# Fitting a nanobody to a methionine-rich site on a TfoX/Sxy protein

Methionine is greasy and flexible, so a surface built from it offers plenty to bury but little fixed shape to recognize. That is the problem posed by this site on a TfoX/Sxy family protein from Bacteroidota, where methionines line both strands and loops, alongside a phenylalanine and a few polar and basic residues.

Target sequence: MAYDELLADRLRDALNTRKTEYREMKMMGGLCFMVDDKMCIGIVKESLMARIDPEEEDDLLSKEGSKPMDFTGRPMKGYLFIESEGVDMDEDLDFWVEKCLDFNPKAKSSKKK

Starting nanobody: EVQLVESGGGLVQPGGSLRLSCAASGFTFSDYAMYWVRQAPGKGLEWVATIFQNGNNIYYVDSVKGRFTISRDNAKKSLYLQMNSLRAEDTAVYYCARAKEEGFGFLDIEEAIDYRGQGTLVTVSS

Modelled complex:
Amino acid sequence: MAYDELLADRLRDALNTRKTEYREMKMMGGLCFMVDDKMCIGIVKESLMARIDPEEEDDLLSKEGSKPMDFTGRPMKGYLFIESEGVDMDEDLDFWVEKCLDFNPKAKSSKKK
Amino acid sequence: EVQLVESGGGLVQPGGSLRLSCAASGFTFSDYAMYWVRQAPGKGLEWVATIFQNGNNIYYVDSVKGRFTISRDNAKKSLYLQMNSLRAEDTAVYYCARAKEEGFGFLDIEEAIDYRGQGTLVTVSS
């Protein structure tokens, strides 16, 4: 369960500055920030894990470091990995945080049906 | 109905080996990540290992790394746990468990799984 703890601290600062209520959940190889009991944003190893609007996915994949998420062994629509070069600057990280927070109210819960 | 049936438990000496099996039915096995969890006497459930749908993403709790091997056979709808170099601290009831749909490999069992079997007892004792 190794992930970039400095990136985690940057995420905490970004969410706290926005007064976002969240809880942290450990996952295999990473850390997940839950907002409104839904996965919002996280870290897997060195990469940011971002839950974004599936309708914006193609546009967002054009940004530096952005890649499709294949964590489960299958494509996950609306989930991206952003490699370290894509979040190097705080303003790049802020971009992704705001995208994830903008989508979160629309996101479906992962609770069992 | 979802069914998970564990087998292969037993009494073994420290340093010994056991192979656990889990037969799955009542769902499309290949669509789900699968877990082994265990419960030692008087303790809560502990995550042991996870294997994702196609068998390529595998994770272990640190205390079993290098000793335990999780595997799955999607054609046979079966999950396995090869346990080598067993220690007294491995004594527990071992459960085969199915991940929730859209689970992200959470380590908190209550967030991670939706079904488990009845378990198979592994006792490691001199």

All structures and binding outcomes here are computer predictions based on a model's assessment of the interface, and none is measured. Numbering runs sequentially along each chain, without an antibody scheme. Every swap is in the nanobody, and each mutant is built on and compared with the incumbent, the best design so far.

## 1. G105P

Gly105, in CDR3, shares a backbone hydrogen bond with target Met28. Proline here is computed to be unfavorable, and the starting design stays. The mutant cannot be placed reliably on the target, so it is only a guess that the ring restricts this version of the loop awkwardly.

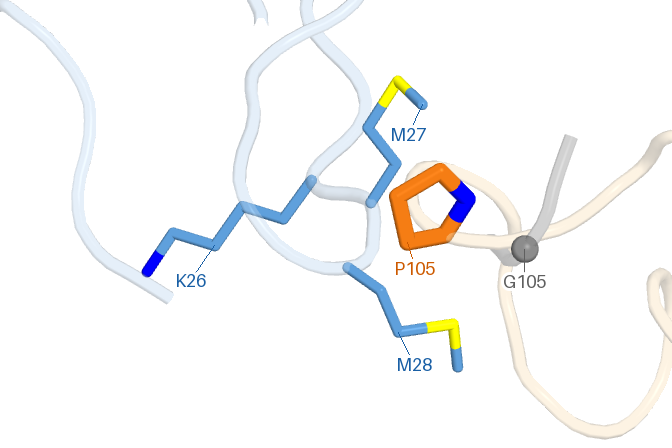
G105P laid onto the earlier pose near target Lys26, Met27 and Met28, with the old side chain gray, the new one orange and target residues blue. Here and below, any dashes link polar atoms that lie close in one sampled model; the description keeps to bonds found in a majority of the models.

## 2. Y59W+G105D+F106V

Tyr59 in CDR2 rests against target Met28, Gly105 bonds to that residue's backbone, and Phe106 in CDR3 covers target Met25, Met27 and Cys32. The combination is predicted to be harmful and is dropped. No dependable pose emerges. Adding charge and removing a ring beside a nonpolar patch could both be costly, but no swap is isolated.

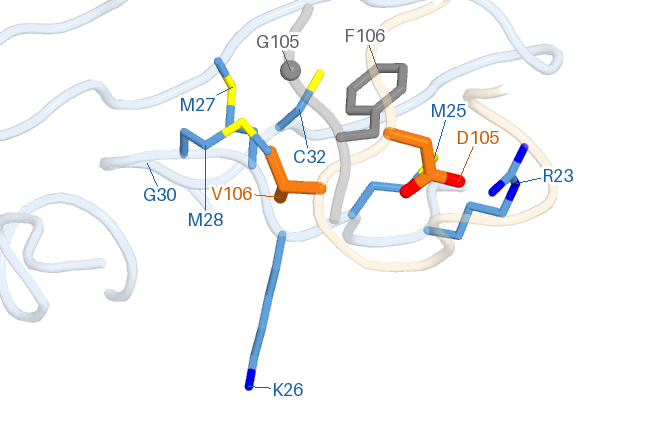
F106V and G105D laid onto the earlier pose near target Met25, Met27, Met28 and Cys32.

## 3. D31Y

Asp31 sits in CDR1 with no consistent target contact. Tyrosine is computed to be unfavorable, leaving the incumbent in place. The mutant's placement is uncertain, and the contacts do not explain the loss.

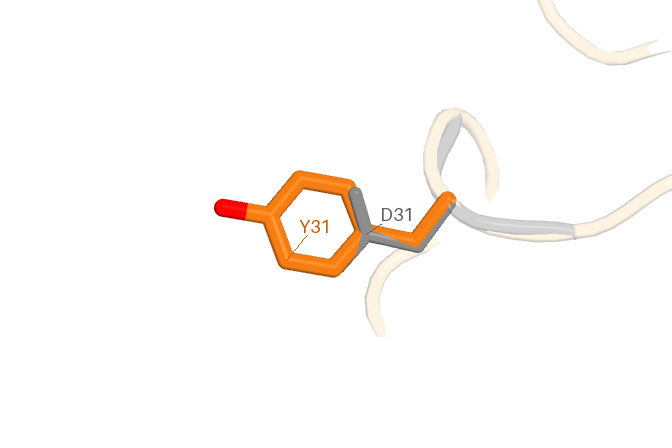
D31Y laid onto the earlier pose, with no target residue close enough to draw.

## 4. E111D

Glu111 in CDR3 lies against target Met25, and aspartate keeps its charge on a chain one methylene shorter. The swap is predicted to be harmful and is not kept. There is no trustworthy pose to inspect, though glutamate's extra length may be what lets it reach the methionine.

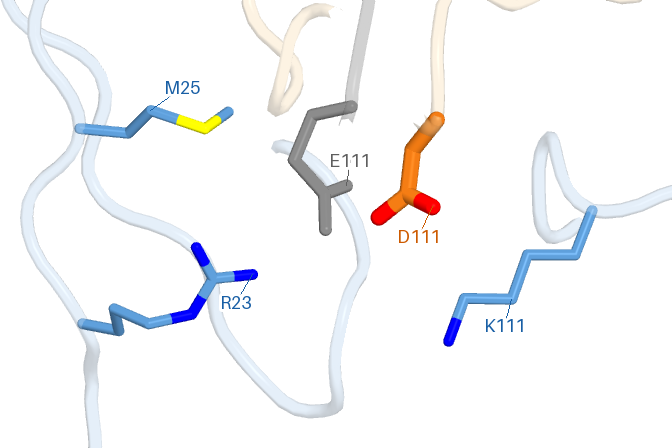
E111D with target Arg23, Met25 and Lys111.

## 5. Q53L+F104L+L107Y

Gln53 in CDR2 touches target Thr72. In CDR3, Phe104 sits among target Met27, Met39, Met69, Met76 and Tyr79, while Leu107 meets target Met1, Lys26, Met27 and Met28 and bonds backbone to backbone with Lys26. Together the swaps are computed to be favorable, and this mutant becomes the incumbent.

Leu53 now reaches target Arg74 as well as Thr72. Leu104 retains only target Met76, and Tyr107 lies along target Lys26, Met27 and Met28 without the backbone bond. Better packing against the target loop may contribute, but CDR3 loses contacts, so the gain is not readily explained or assigned to one swap.

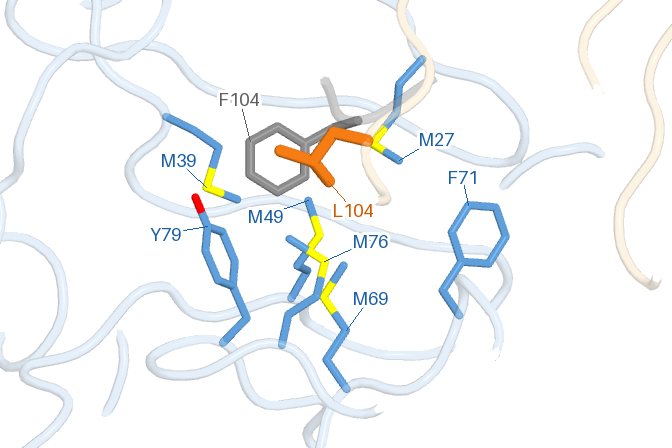
F104L with target Met27, Met39, Met49, Met69, Phe71, Met76 and Tyr79.

## 6. F52Y+E101P+E102D

Phe52 in CDR2 leans on target Phe71 and Thr72. In CDR3, Glu101 touches and hydrogen-bonds to target Ser110, and Glu102 grazes target Thr72 and Met76. This set is predicted to be harmful, so the incumbent holds. Tyr52 keeps the same partners and Asp102 remains peripheral, but Pro101 loses hold of Ser110. That loss, or proline's constraint on the loop, is a plausible cause.

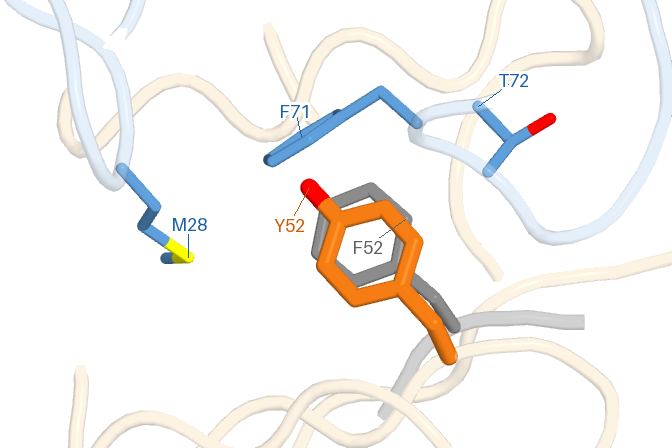
F52Y with target Met28, Phe71 and Thr72.

## 7. F52T+E101S+G103T

Phe52 again starts against target Phe71 and Thr72, and Glu101 against target Ser110, while Gly103 in CDR3 just brushes Thr72. The swaps are predicted to be harmless but bring no gain, and they are not carried forward.

The nanobody adopts a different pose, with Thr52 on target Thr72 and Gly73, Thr103 on target Met76, and Ser101 skimming target Arg74. New contacts may offset the lost ones, which says little about whether the earlier pose would tolerate these residues.

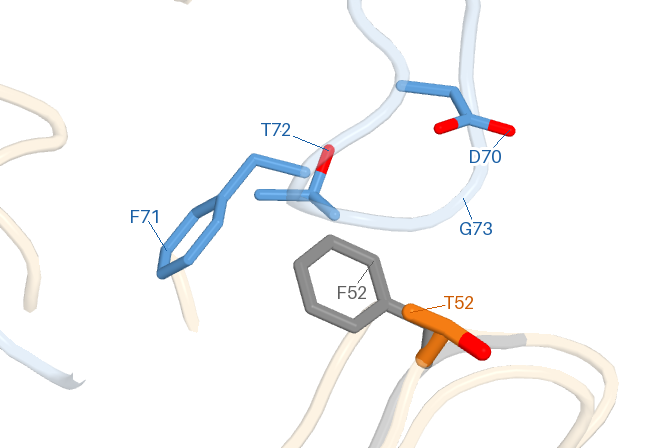
F52T with the old binder laid onto the new pose, near target Asp70, Phe71, Thr72 and Gly73.

## 8. D31Y

In the present incumbent, Asp31 forms a salt bridge with target Arg74. Tyrosine is computed to be neutral, and aspartate stays. Tyr31 finds no lasting contact, so the bridge seems to be worth little, as is common for ion pairs that compete with water.

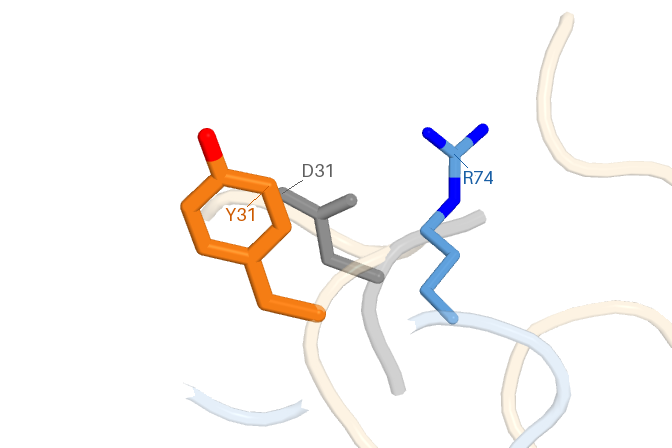
D31Y with target Arg74.

## 9. G105P

Gly105 still bonds to the backbone of target Met28, now in a loop carrying Leu104 and Tyr107. Here proline is predicted to be helpful, and it joins the incumbent.

Pro105 keeps the bond, necessarily through its carbonyl since proline has no amide hydrogen, and nestles against target Met27, Met28 and Phe71. Leu104 gains target Met49 and Tyr107 gains a backbone bond with target Lys26, although binder Asn57 loses its bond to the Phe71 backbone. The ring probably steadies a loop shape that suits this sequence. The same swap is computed to be unfavorable in the starting design, so its value depends on something in Q53L+F104L+L107Y.

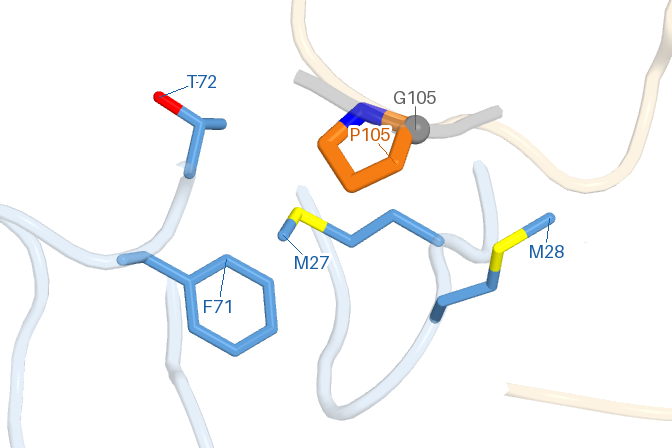
G105P with target Met27, Met28, Phe71 and Thr72.

## 10. D31Y

With Pro105 installed, Asp31 still pairs with target Arg74. The swap is predicted to be harmless, without displacing the incumbent. Tyr31 now lies against the arginine, perhaps trading a modest ionic interaction for packing of similar worth.

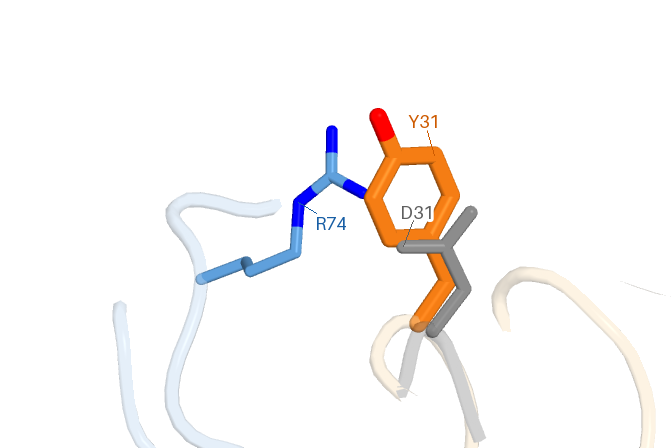
D31Y beside target Arg74.

## 11. Y35F+F106D+E111D

Tyr35 in CDR1 contacts target Met28, Phe106 spans target Met25, Met27, Cys32 and Met34, and Glu111 also meets Met25. The mutant is computed to be strongly unfavorable and is discarded. It has no credible docked arrangement. A carboxylate facing nonpolar, sulfur-bearing side chains is an obvious suspect, but E111D alone is predicted to harm the starting design, and losing the Tyr35 hydroxyl may also matter.

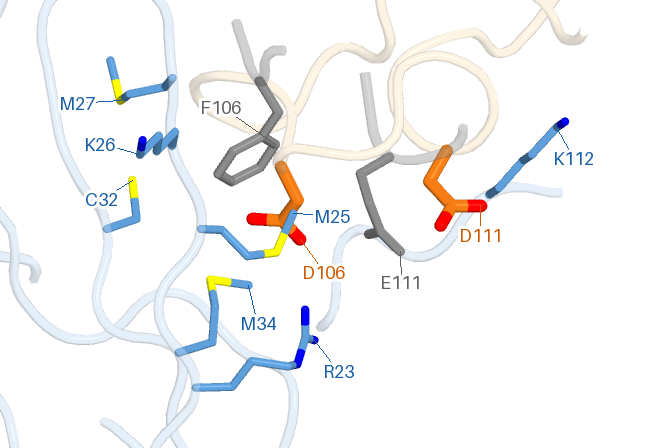
F106D and E111D laid onto the earlier pose near target Met25, Met27, Cys32 and Met34.

## 12. E102K

Glu102 makes only glancing contact with target Met76, and lysine reverses its charge. The reversal is computed to be favorable, giving a new incumbent. Lys102 is just as marginal against Met76, and Pro105 slips off target Met27, so contacts do not account for the gain. A longer-range electrostatic effect or a change in the loop's preferred shape is possible.

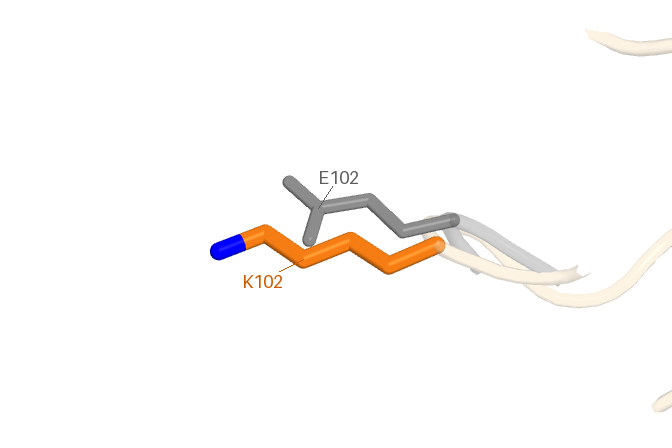
E102K, with no target residue close enough to draw.

## 13. Y35R+Y59S+L104V

Tyr35 and Tyr59 both press on target Met28, while Leu104 reaches target Met27, Met39, Met49 and Met76. Changing them together is predicted to be very harmful, and the incumbent stands. The model cannot settle on a complex. Plausibly, a charge and a smaller side chain spoil the surroundings of Met28 while valine falls short of its methionines, though their shares are unknown.

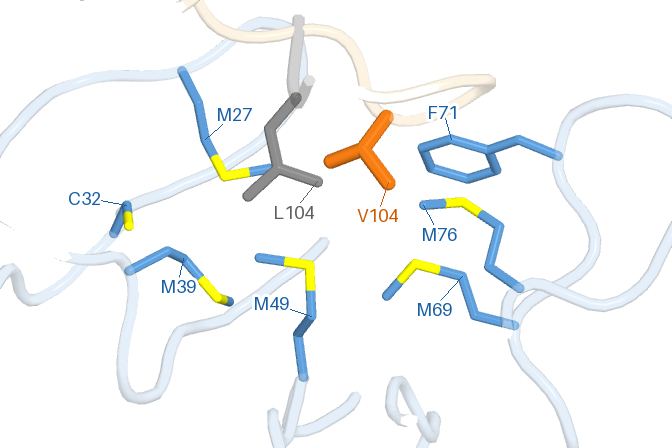
L104V with target Met27, Cys32, Met39, Met49, Met69, Phe71 and Met76.

## 14. Y35D

Tyr35, against target Met28, is now changed alone. Aspartate is computed to be strongly unfavorable and is rejected. No reliable pose results, but the loss belongs to this one swap. It likely removes an aromatic wall beside the methionine and leaves a charge that is expensive to bury.

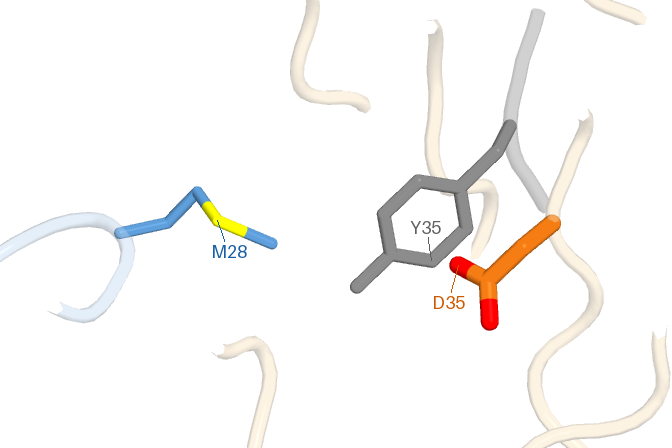
Y35D with target Met28.

## 15. K102E+P105G+Y107L

These swaps restore starting residues. Lys102 skims target Met76, Pro105 contacts target Met28, Phe71 and Thr72, and Tyr107 runs along target Lys26 to Met28. The proline and tyrosine also bond to the backbones of Met28 and Lys26, respectively. The reversion is predicted to be severely harmful and is set aside.

The mutant has no well-defined placement. Its loss fits with undoing G105P and E102K, each predicted to help when adopted, but the part played by Tyr107 cannot be separated.

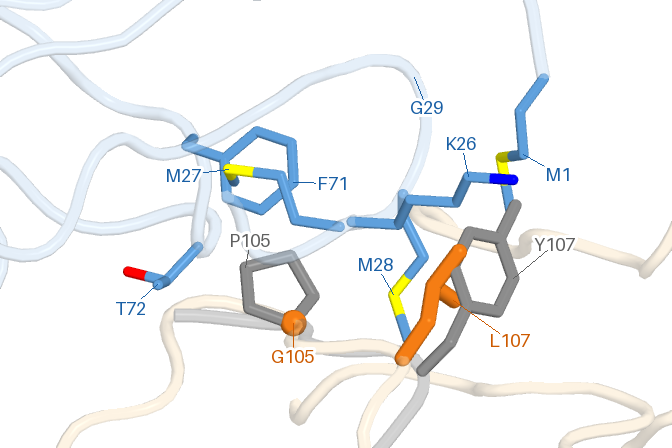
Y107L and P105G laid onto the earlier pose near target Lys26, Met27, Met28, Phe71 and Thr72.

## 16. K100R

Lys100 in CDR3 donates a hydrogen bond to the backbone of target Ser110. Arginine is computed to be unfavorable, so lysine stays. Arg100 gives up that bond and rests on target Lys111. Elsewhere, Pro105 exchanges target Thr72 for Met27, and Phe106 gains target Met34. With the charge unchanged, the likely problem is the fit of the bulkier guanidinium group.

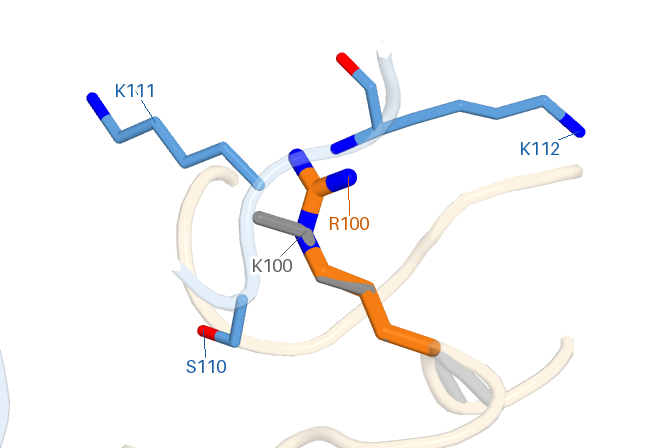
K100R with target Ser110, Lys111 and Lys112.

## The resulting design

The best design is mutant 12, which carries Q53L+E102K+F104L+G105P+L107Y. Its predicted binding is far better than that of the starting nanobody, with moderate confidence in the modelled interface.

Final sequence: EVQLVESGGGLVQPGGSLRLSCAASGFTFSDYAMYWVRQAPGKGLEWVATIFLNGNNIYYVDSVKGRFTISRDNAKKSLYLQMNSLRAEDTAVYYCARAKEKGLPFYDIEEAIDYRGQGTLVTVSS

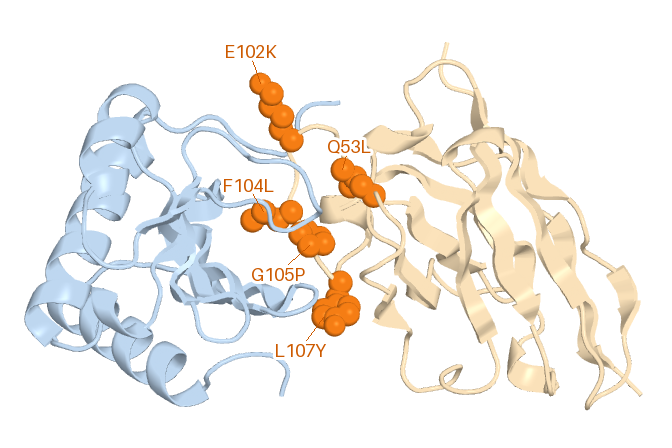
The whole final complex, with the target pale blue, the binder pale orange and side chains that differ from the start as orange spheres.

## What this target wants from a binder

The predictions favor nonpolar cover for the methionines, aligned by backbone hydrogen bonds. Target Met28 is surrounded by binder Tyr35, Trp47, Thr50 and Tyr59, with the clearest evidence for keeping Tyr35. In CDR3, the favored arrangement puts hydrophobic Leu104 among target Met27, Met39, Met49 and Met76, and aromatic Phe106 over target Met25, Met27 and Cys32. Pro105 and Tyr107 bond to the target backbone, though proline is favored only after Q53L+F104L+L107Y.

Around this core, binder Phe52 and Leu53 cover the target loop from Phe71 to Arg74. The predictions prefer lysine to arginine at binder position 100, lysine to glutamate at 102, and glutamate to aspartate at 111, while the salt bridge from Asp31 appears dispensable. They disfavor aspartate at 35 and combinations that shrink or charge the side chains facing the methionines. Even swaps that keep the charge deserve caution where a contact may depend on side-chain length.